Engineer: The target is the F17 fimbrial protein from Escherichia coli. Its site is mostly strands and loops, and the binder is a 92-residue minibinder.

Target sequence: YDGKITFNGKVVDQTCSVTTESKNLTVKLPTVSANSLASSGKVVGLTPFTILLEGCNTPAVTGAQNVNAYFEPNANTDYTTGNLTNTASSGASNVQIQLLNADGVKAIKLGQAAAAQSVDTVAINDANVTLRYNAQYYATGVATAGDVTSTVNYTIAYQ

Starting binder: DKELKEKIDKFFDYYEKNRDKSIEELKEKFFELLNDYLEKFDEDKQEKIRDRNSAFFSVQMEQEKDNPDLLEYAKEVFFIFLADDVKEIVNQ

Here is the predicted structure of the unmutated complex.
């Protein structure tokens, strides 16, 4: 033979559902001064949010499993920064929304494949699981005043 | 949780009088004030709460030092973040 191709995959028996309140989250960031976002790379307004899962199978049923959100790329994705662009009409310029893991330090890189997005996993130990993330403002230059709005869809990924 | 909110408010009262302290000194004080509240939980749960909130504390306090008009927001966010952690851990 002239070559080999290996296929790897996983079939899971997990049954988690996203709770009704987590299906359409609104995360309100604080009102901040443009002075806090006066140069590229400045950040401010770190704000936690959660995605709640219910109906998960416990390790007694499935063995050990981990779970995380995968944040899907969309039209609002800046592939250079990995952040969400501002879609507000007549909104602030040079400001984006950055997503982060629970520690508020490790950024979630939007526009990357699931393995490269850097989303931390959470062990499934109960029928109820809480995924904790953060959002903040991220300056791509000298920000101007205005509204900031963006959206992202997510799906639940198991490991 | 009324007790948790009181501890967070006490920390920020301390912080307003001690703004020159390093992030590590402020973090030590923060967890010192929370210690009585945390002692009612199992040791594993206490450690998990401290670990998850240590980095968050550093980032939030760094941002608050650079943005002092966000003080009341910082108090609210600390309460929400920590209350969510406690609720998750206690309900397991």
């Amino acid at each position: 033979y002239d070559g080999k191709i290996t296929f790897n995959g996983k079939v899971v028996d997990q049954t988690c559902s996203v709770t009704t309140e987590s299906k359409n989250l609104t995360v309100k960031l604080p009102t901040v001064s443009a002075n806090s976002l006066a140069s590229s790379g400045k950040v401010v307004g770190l704000t936690p949010f959660t995605i709640l899962l219910e109906g998960c199978n416990t390790p007694a049923v499935t063995g050990a499993q981990n779970v995380n959100a995968y944040f899907e790329p969309n039209a609002n994705t800046d592939y250079t920064t990995g952040n969400l662009t501002n879609t507000a009409s007549s909104g602030a310029s040079n400001v984006q929304i950055q997503l982060l893991n629970a520690d508020g330090v490790k950024a979630i890189k939007l526009g990357q494949a699931a393995a490269a997005q850097s989303v931390d996993t959470v062990a499934i130990n109960d029928a109820n699981v809480t995924l904790r993330y953060n959002a903040q403002y991220y300056a791509t230059g000298v920000a101007t005043a205005g509204d900031v709005t963006s959206t992202v869809n997510y799906t639940i990924a198991y490991q | 949780d009324k007790e948790l909110k009181e501890k967070i408010d006490k920390f920020f009262d301390y912080y307003e009088k001690n703004r020159d302290k390093s992030i590590e000194e402020l973090k030590e004080k923060f967890f010192e004030l929370l210690n009585d509240y945390l002692e009612k939980f199992d040791e594993d749960k206490q450690e998990k709460i401290r670990d998850r909130n240590s980095a968050f504390f550093s980032v939030q306090m760094e941002q608050e030092k650079d943005n002092p008009d966000l003080l009341e927001y910082a108090k609210e966010v600390f309460f929400i973040f920590l209350a969510d952690d406690v609720k998750e851990i206690v309900n397991q």

How do they meet?

Analyst: Every structure and binding effect here is computed rather than measured. On binder helix 3, Phe56, Val59 and Gln60 gather around target Leu46, and Gln63 hydrogen bonds to the target backbone there. On helix 4, Tyr73, Val77 and Phe81 cover target Pro30, Pro48 and Arg132.

Engineer: Can I order Phe56Met, Gln60Met and Tyr73Thr together without worrying about losing binding?

Analyst: No, predicted binding drops, so the start remains the running best. Binder Phe56 and Gln60 originally rest against target Leu46, while Tyr73 touches target Pro30 and hydrogen bonds to Thr47. Losing two rings and an amide may loosen that fit, but the variant has no reliable pose to show which matters.

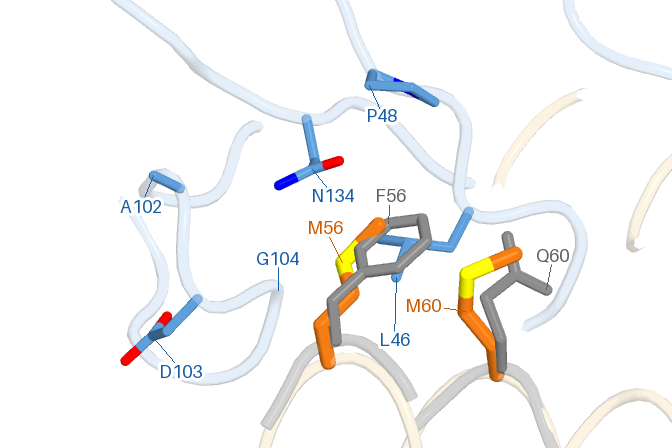
Phe56Met and Gln60Met near target Leu46 and Asp103, with old side chains gray, new ones orange and target residues blue. Only one of the repeated predictions is pictured each time, with dashes for its possible hydrogen bonds; the discussion ignores those that don't recur across predictions.

Engineer: Does Asp84Glu weaken binding?

Analyst: No, predicted binding looks unaffected. Binder Asp84 only grazes target Thr50 and Arg132, whereas the longer glutamate forms a salt bridge and a backbone hydrogen bond with that arginine. The added contacts bring no clear benefit, and the mutation is left behind.

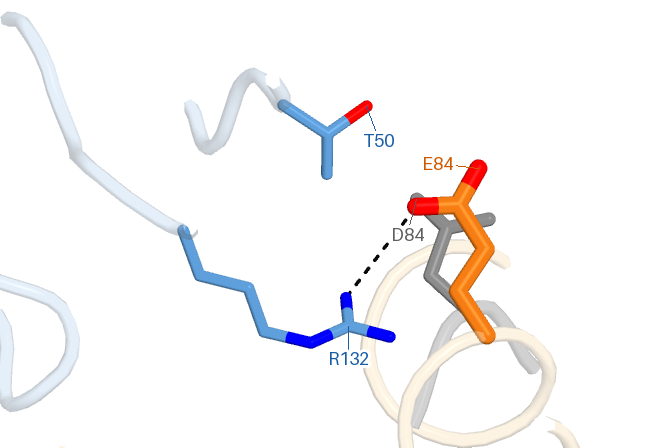
Asp84Glu beside target Thr50 and Arg132.

Engineer: Can you tell me whether Gln60Val, Phe81Trp and Gln92Lys damage the interface?

Analyst: Binding is expected to hold. Binder Val60 loses glutamine's hydrogen bond to target Leu46, Trp81 keeps the old ring's contacts and adds target Ala102, and Lys92 finds the backbone of target Asn128. Gains and losses may cancel, and none of the three is kept.

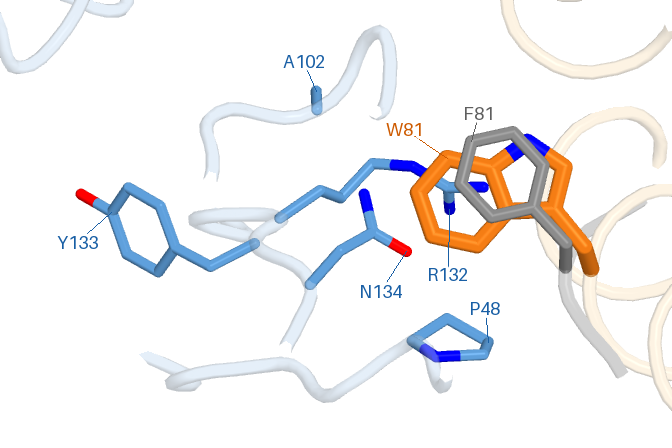
Phe81Trp among target Pro48, Ala102 and Arg132.

Engineer: How does Gln63Ser look for binding?

Analyst: Poor; modelled binding deteriorates, so glutamine stays. Binder Gln63 lies against target Val44 and hydrogen bonds to target Gln136 and the backbone of Gly45 and Leu46. Serine is probably too short to span them, though the variant's placement is uncertain.

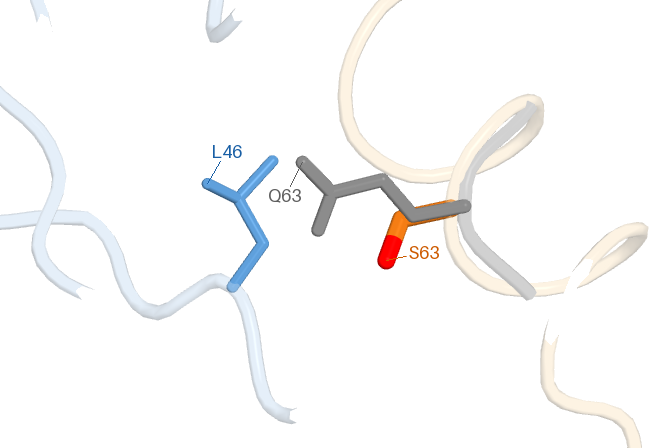
Gln63Ser near target Leu46, with the old binder laid onto the new pose.

Engineer: Any binding penalty from Ala74Tyr?

Analyst: None; it's a predicted bonus, and this becomes the running best. Binder Ala74 makes no lasting contact, but tyrosine reaches the backbone of target Gly45 with a hydrogen bond. Its rigid ring plausibly delivers the hydroxyl across a gap that alanine leaves open. Binder Phe56 also gains contact with target Pro48.

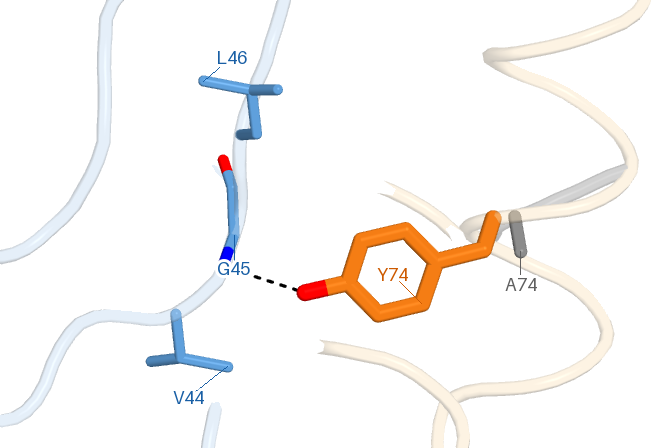
Ala74Tyr beside target Val44, Gly45 and Leu46.

Engineer: Can I order Val59His, Gln60Trp and Tyr73Ile without risking binding?

Analyst: No, predicted binding drops sharply, and they are set aside. In the running best, binder Val59 sits against target Leu46, Gln60 just brushes it, and Tyr73 hydrogen bonds to target Thr47. No dependable pose emerges, so crowding by the new rings and loss of that bond are only possibilities.

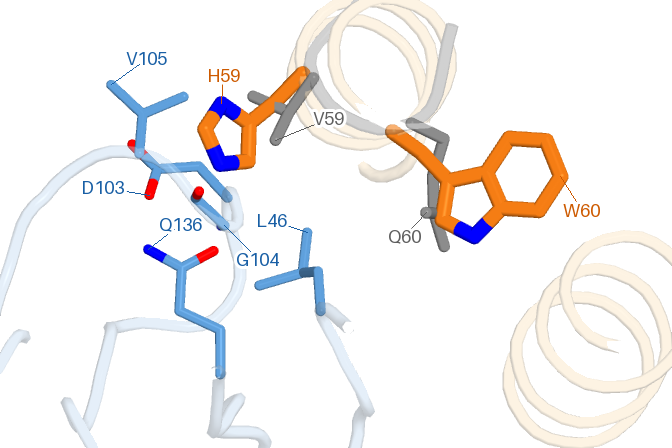
Val59His and Gln60Trp near target Leu46, Gly104 and Val105.

Engineer: Does Val59Tyr alone weaken binding?

Analyst: Yes, the predicted loss is large, so valine stays. Binder Val59 makes a compact hydrophobic contact with target Leu46, and with tyrosine the binder cannot be placed confidently. That suggests too little room for a large ring.

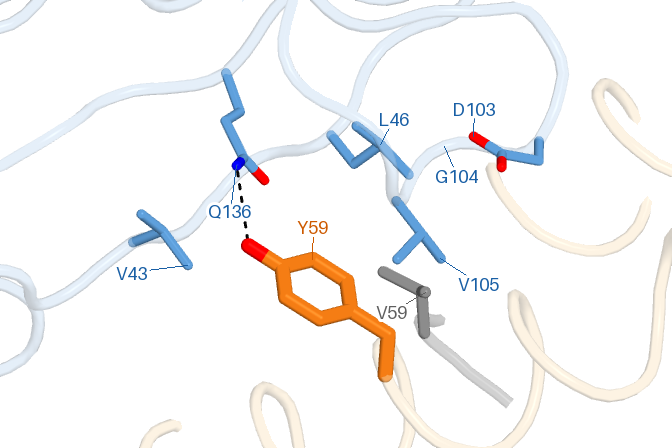
Val59Tyr amid target Leu46, Val105 and Gln136.

Engineer: Would you be able to tell me whether Ala55Lys, Gln63Asn and Glu88Asp damage the interface?

Analyst: Yes, binding is expected to suffer badly, and the set is dropped. Beforehand, binder Ala55 skims target Asp103 and Val105, Gln63 holds its hydrogen bond network, and Glu88 pairs with target Arg132. The new geometry is unresolved. Asparagine may fall short as serine might, but the mutations aren't separated here.

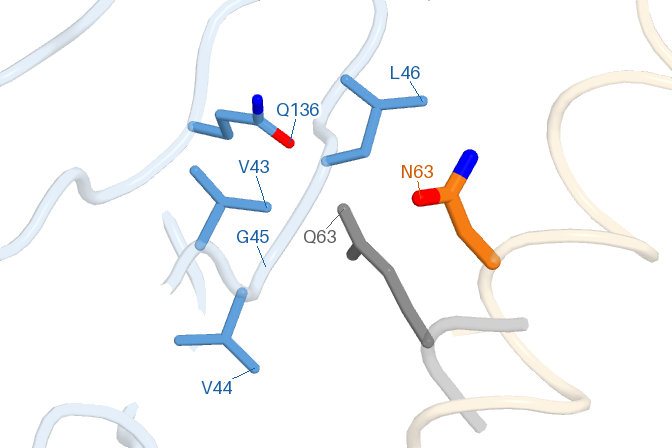
Gln63Asn near target Val44, Gly45, Leu46 and Gln136.

Engineer: How does Glu88Asp look by itself?

Analyst: Unremarkable, with predicted binding unchanged, so it isn't adopted here. Aspartate preserves the salt bridge to target Arg132 and adds a hydrogen bond to target Thr130. That points toward Ala55Lys, Gln63Asn or the combination as the source of the preceding loss.

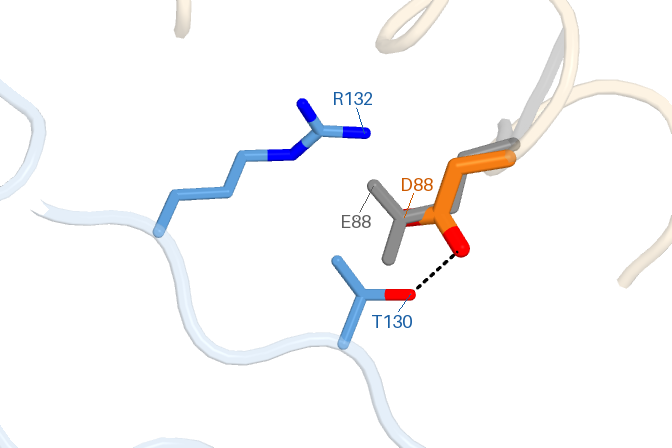
Glu88Asp beside target Thr130 and Arg132.

Engineer: Any binding penalty from Asp66Glu, Tyr73His and Asp85Thr?

Analyst: None; computed binding improves, and all three join the running best. Binder Glu66 reaches a salt bridge with target Lys42 that the shorter aspartate lacks. Binder His73 still leans on target Pro30, but its hydrogen bond moves from target Thr47 to the Leu46 backbone. Binder Thr85 gives up a salt bridge to target Arg132, while binder Arg52 no longer sits near that like charge. No single mutation can take the credit.

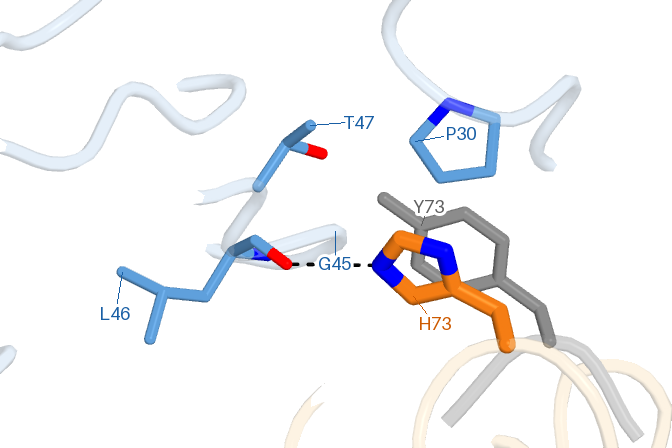
Tyr73His among target Pro30, Leu46 and Thr47.

Engineer: Can I order Val77Ala without losing binding?

Analyst: Yes, predicted binding holds steady, though the running best keeps valine. Binder Val77 touches target Leu46, whereas alanine touches Pro48. Several neighbouring contacts rearrange, with binder Val59 returning to target Leu46, which may compensate for the smaller side chain.

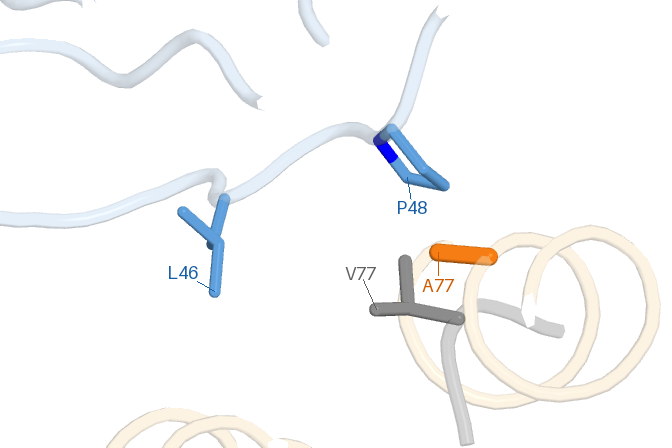
Val77Ala beside target Leu46 and Pro48.

Engineer: Do Phe56Lys, Gln60Asn and Asn67Leu weaken binding?

Analyst: Yes, severely in the prediction, so none carries forward. Binder Phe56 and Gln60 normally cover target Leu46, and the binder's loop residue Asn67 hydrogen bonds to target Ser36. A charge beside that hydrophobic patch could be costly, and leucine's side chain cannot hydrogen bond, but there is no trustworthy pose to check either idea.

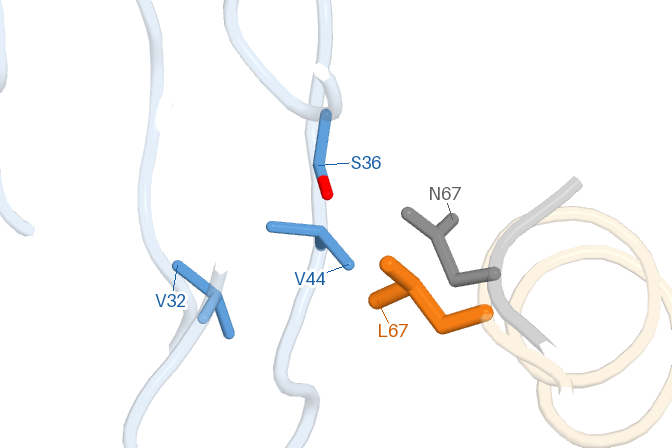
Asn67Leu near target Val32, Ser36 and Val44.

Engineer: Can you tell me whether Glu66Trp, Asn67Ser and Phe81Tyr damage the interface?

Analyst: Yes, modelled binding suffers greatly, and the running best stands. The mutations remove the charge that pairs with target Lys42, shorten the partner of target Ser36, and add a hydroxyl to the ring against target Asp103. Without a settled pose, their shares of the loss are unknown.

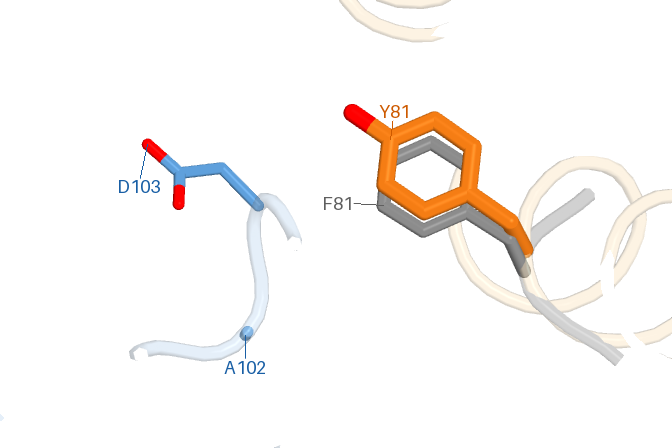
Phe81Tyr beside target Ala102 and Asp103.

Engineer: How do Gln60Trp, His73Leu and Ile80Trp look for binding?

Analyst: Very poor; predicted binding deteriorates steeply, and they are discarded. Binder Gln60 and His73 hydrogen bond to the target backbone at Gly104 and Leu46, respectively, and binder Ile80 rests on target Pro48. Lost polar contacts or two bulky tryptophans could explain why no convincing arrangement appears.

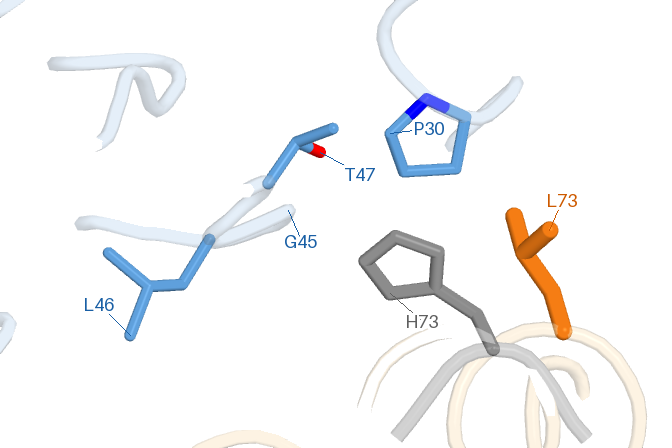
His73Leu among target Pro30, Gly45 and Leu46.

Engineer: Any binding penalty from Val77Tyr?

Analyst: Yes, a large predicted penalty, so valine remains. Binder Val77 nestles against target Leu46, while the tyrosine variant has no well-defined pose. Since alanine is tolerated, this position probably has an upper size limit.

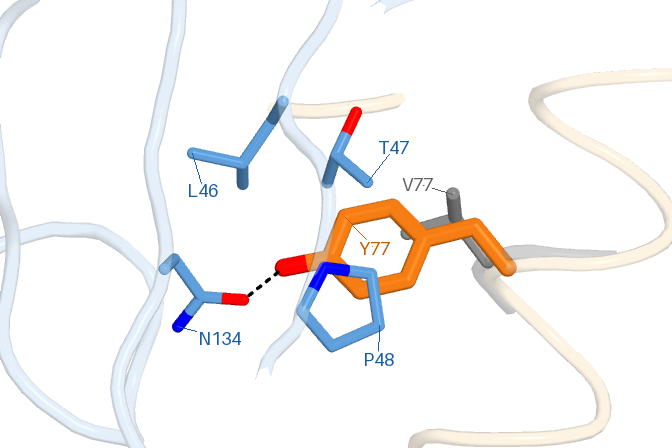
Val77Tyr near target Leu46, Thr47 and Pro48.

Engineer: Can I order Val59Ala, Glu66Ala and Tyr74Phe without worrying about binding?

Analyst: No, binding is expected to drop, and they aren't kept. Binder residue 59 loses its contact with target Val105, residue 66 its salt bridge to target Lys42, and residue 74 its hydrogen bond to target Gly45. Binder Gln63 regains hydrogen bonds, apparently without making up the difference. This fits a role for the tyrosine hydroxyl but doesn't isolate it.

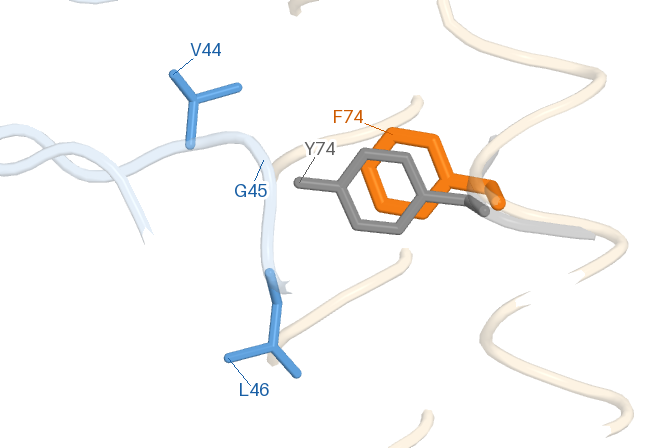
Tyr74Phe beside target Val44, Gly45 and Leu46.

Engineer: Does Glu88Asp weaken binding in the current running best?

Analyst: No, it strengthens predicted binding and is kept. Here binder Glu88 has no stable target partner, and aspartate establishes a salt bridge with target Arg132. In the earlier background glutamate already makes that bridge, which may explain why the same mutation is neutral there.

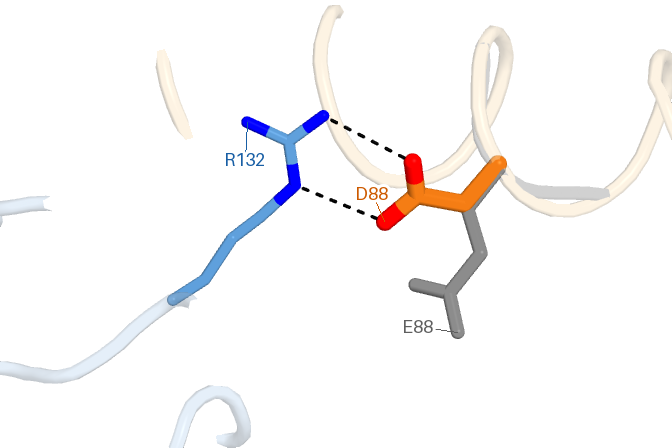
Glu88Asp beside target Arg132.

Engineer: Which design is best overall?

Analyst: The one carrying Asp66Glu, Tyr73His, Ala74Tyr, Asp85Thr and Glu88Asp. Its predicted binding is far better than the start's, with moderate confidence in the modelled interface.

Final binder: DKELKEKIDKFFDYYEKNRDKSIEELKEKFFELLNDYLEKFDEDKQEKIRDRNSAFFSVQMEQEKENPDLLEHYKEVFFIFLADTVKDIVNQ

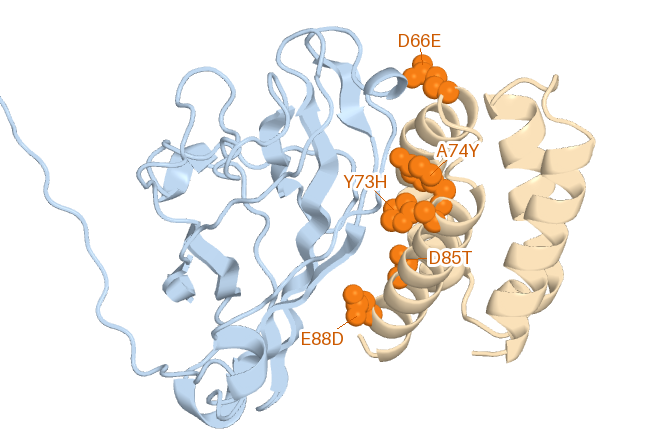
The whole final complex, with the target pale blue, the binder pale orange and side chains that differ from the start as orange spheres.

Engineer: What does this target want from a binder?

Analyst: The predictions favor a close hydrophobic fit, with binder Phe56 and Val77 on target Leu46, Val59 on target Val105, and Ile80 on target Pro48. Around it they favor hydrogen bonding side chains with enough reach: binder Tyr74 and His73 for the target backbone at Gly45 and Leu46, Asn67 for target Ser36, and glutamine at binder position 63. Acids suit the flanks, with binder Glu66 facing target Lys42, and binder Asp84 and Asp88 facing target Arg132.

Single mutations support Gln63, Tyr74 and, depending on the background, Asp88, while most other preferences rest on contacts and grouped changes. The predictions argue most directly against large rings at binder positions 59 and 77 and against shortening Gln63.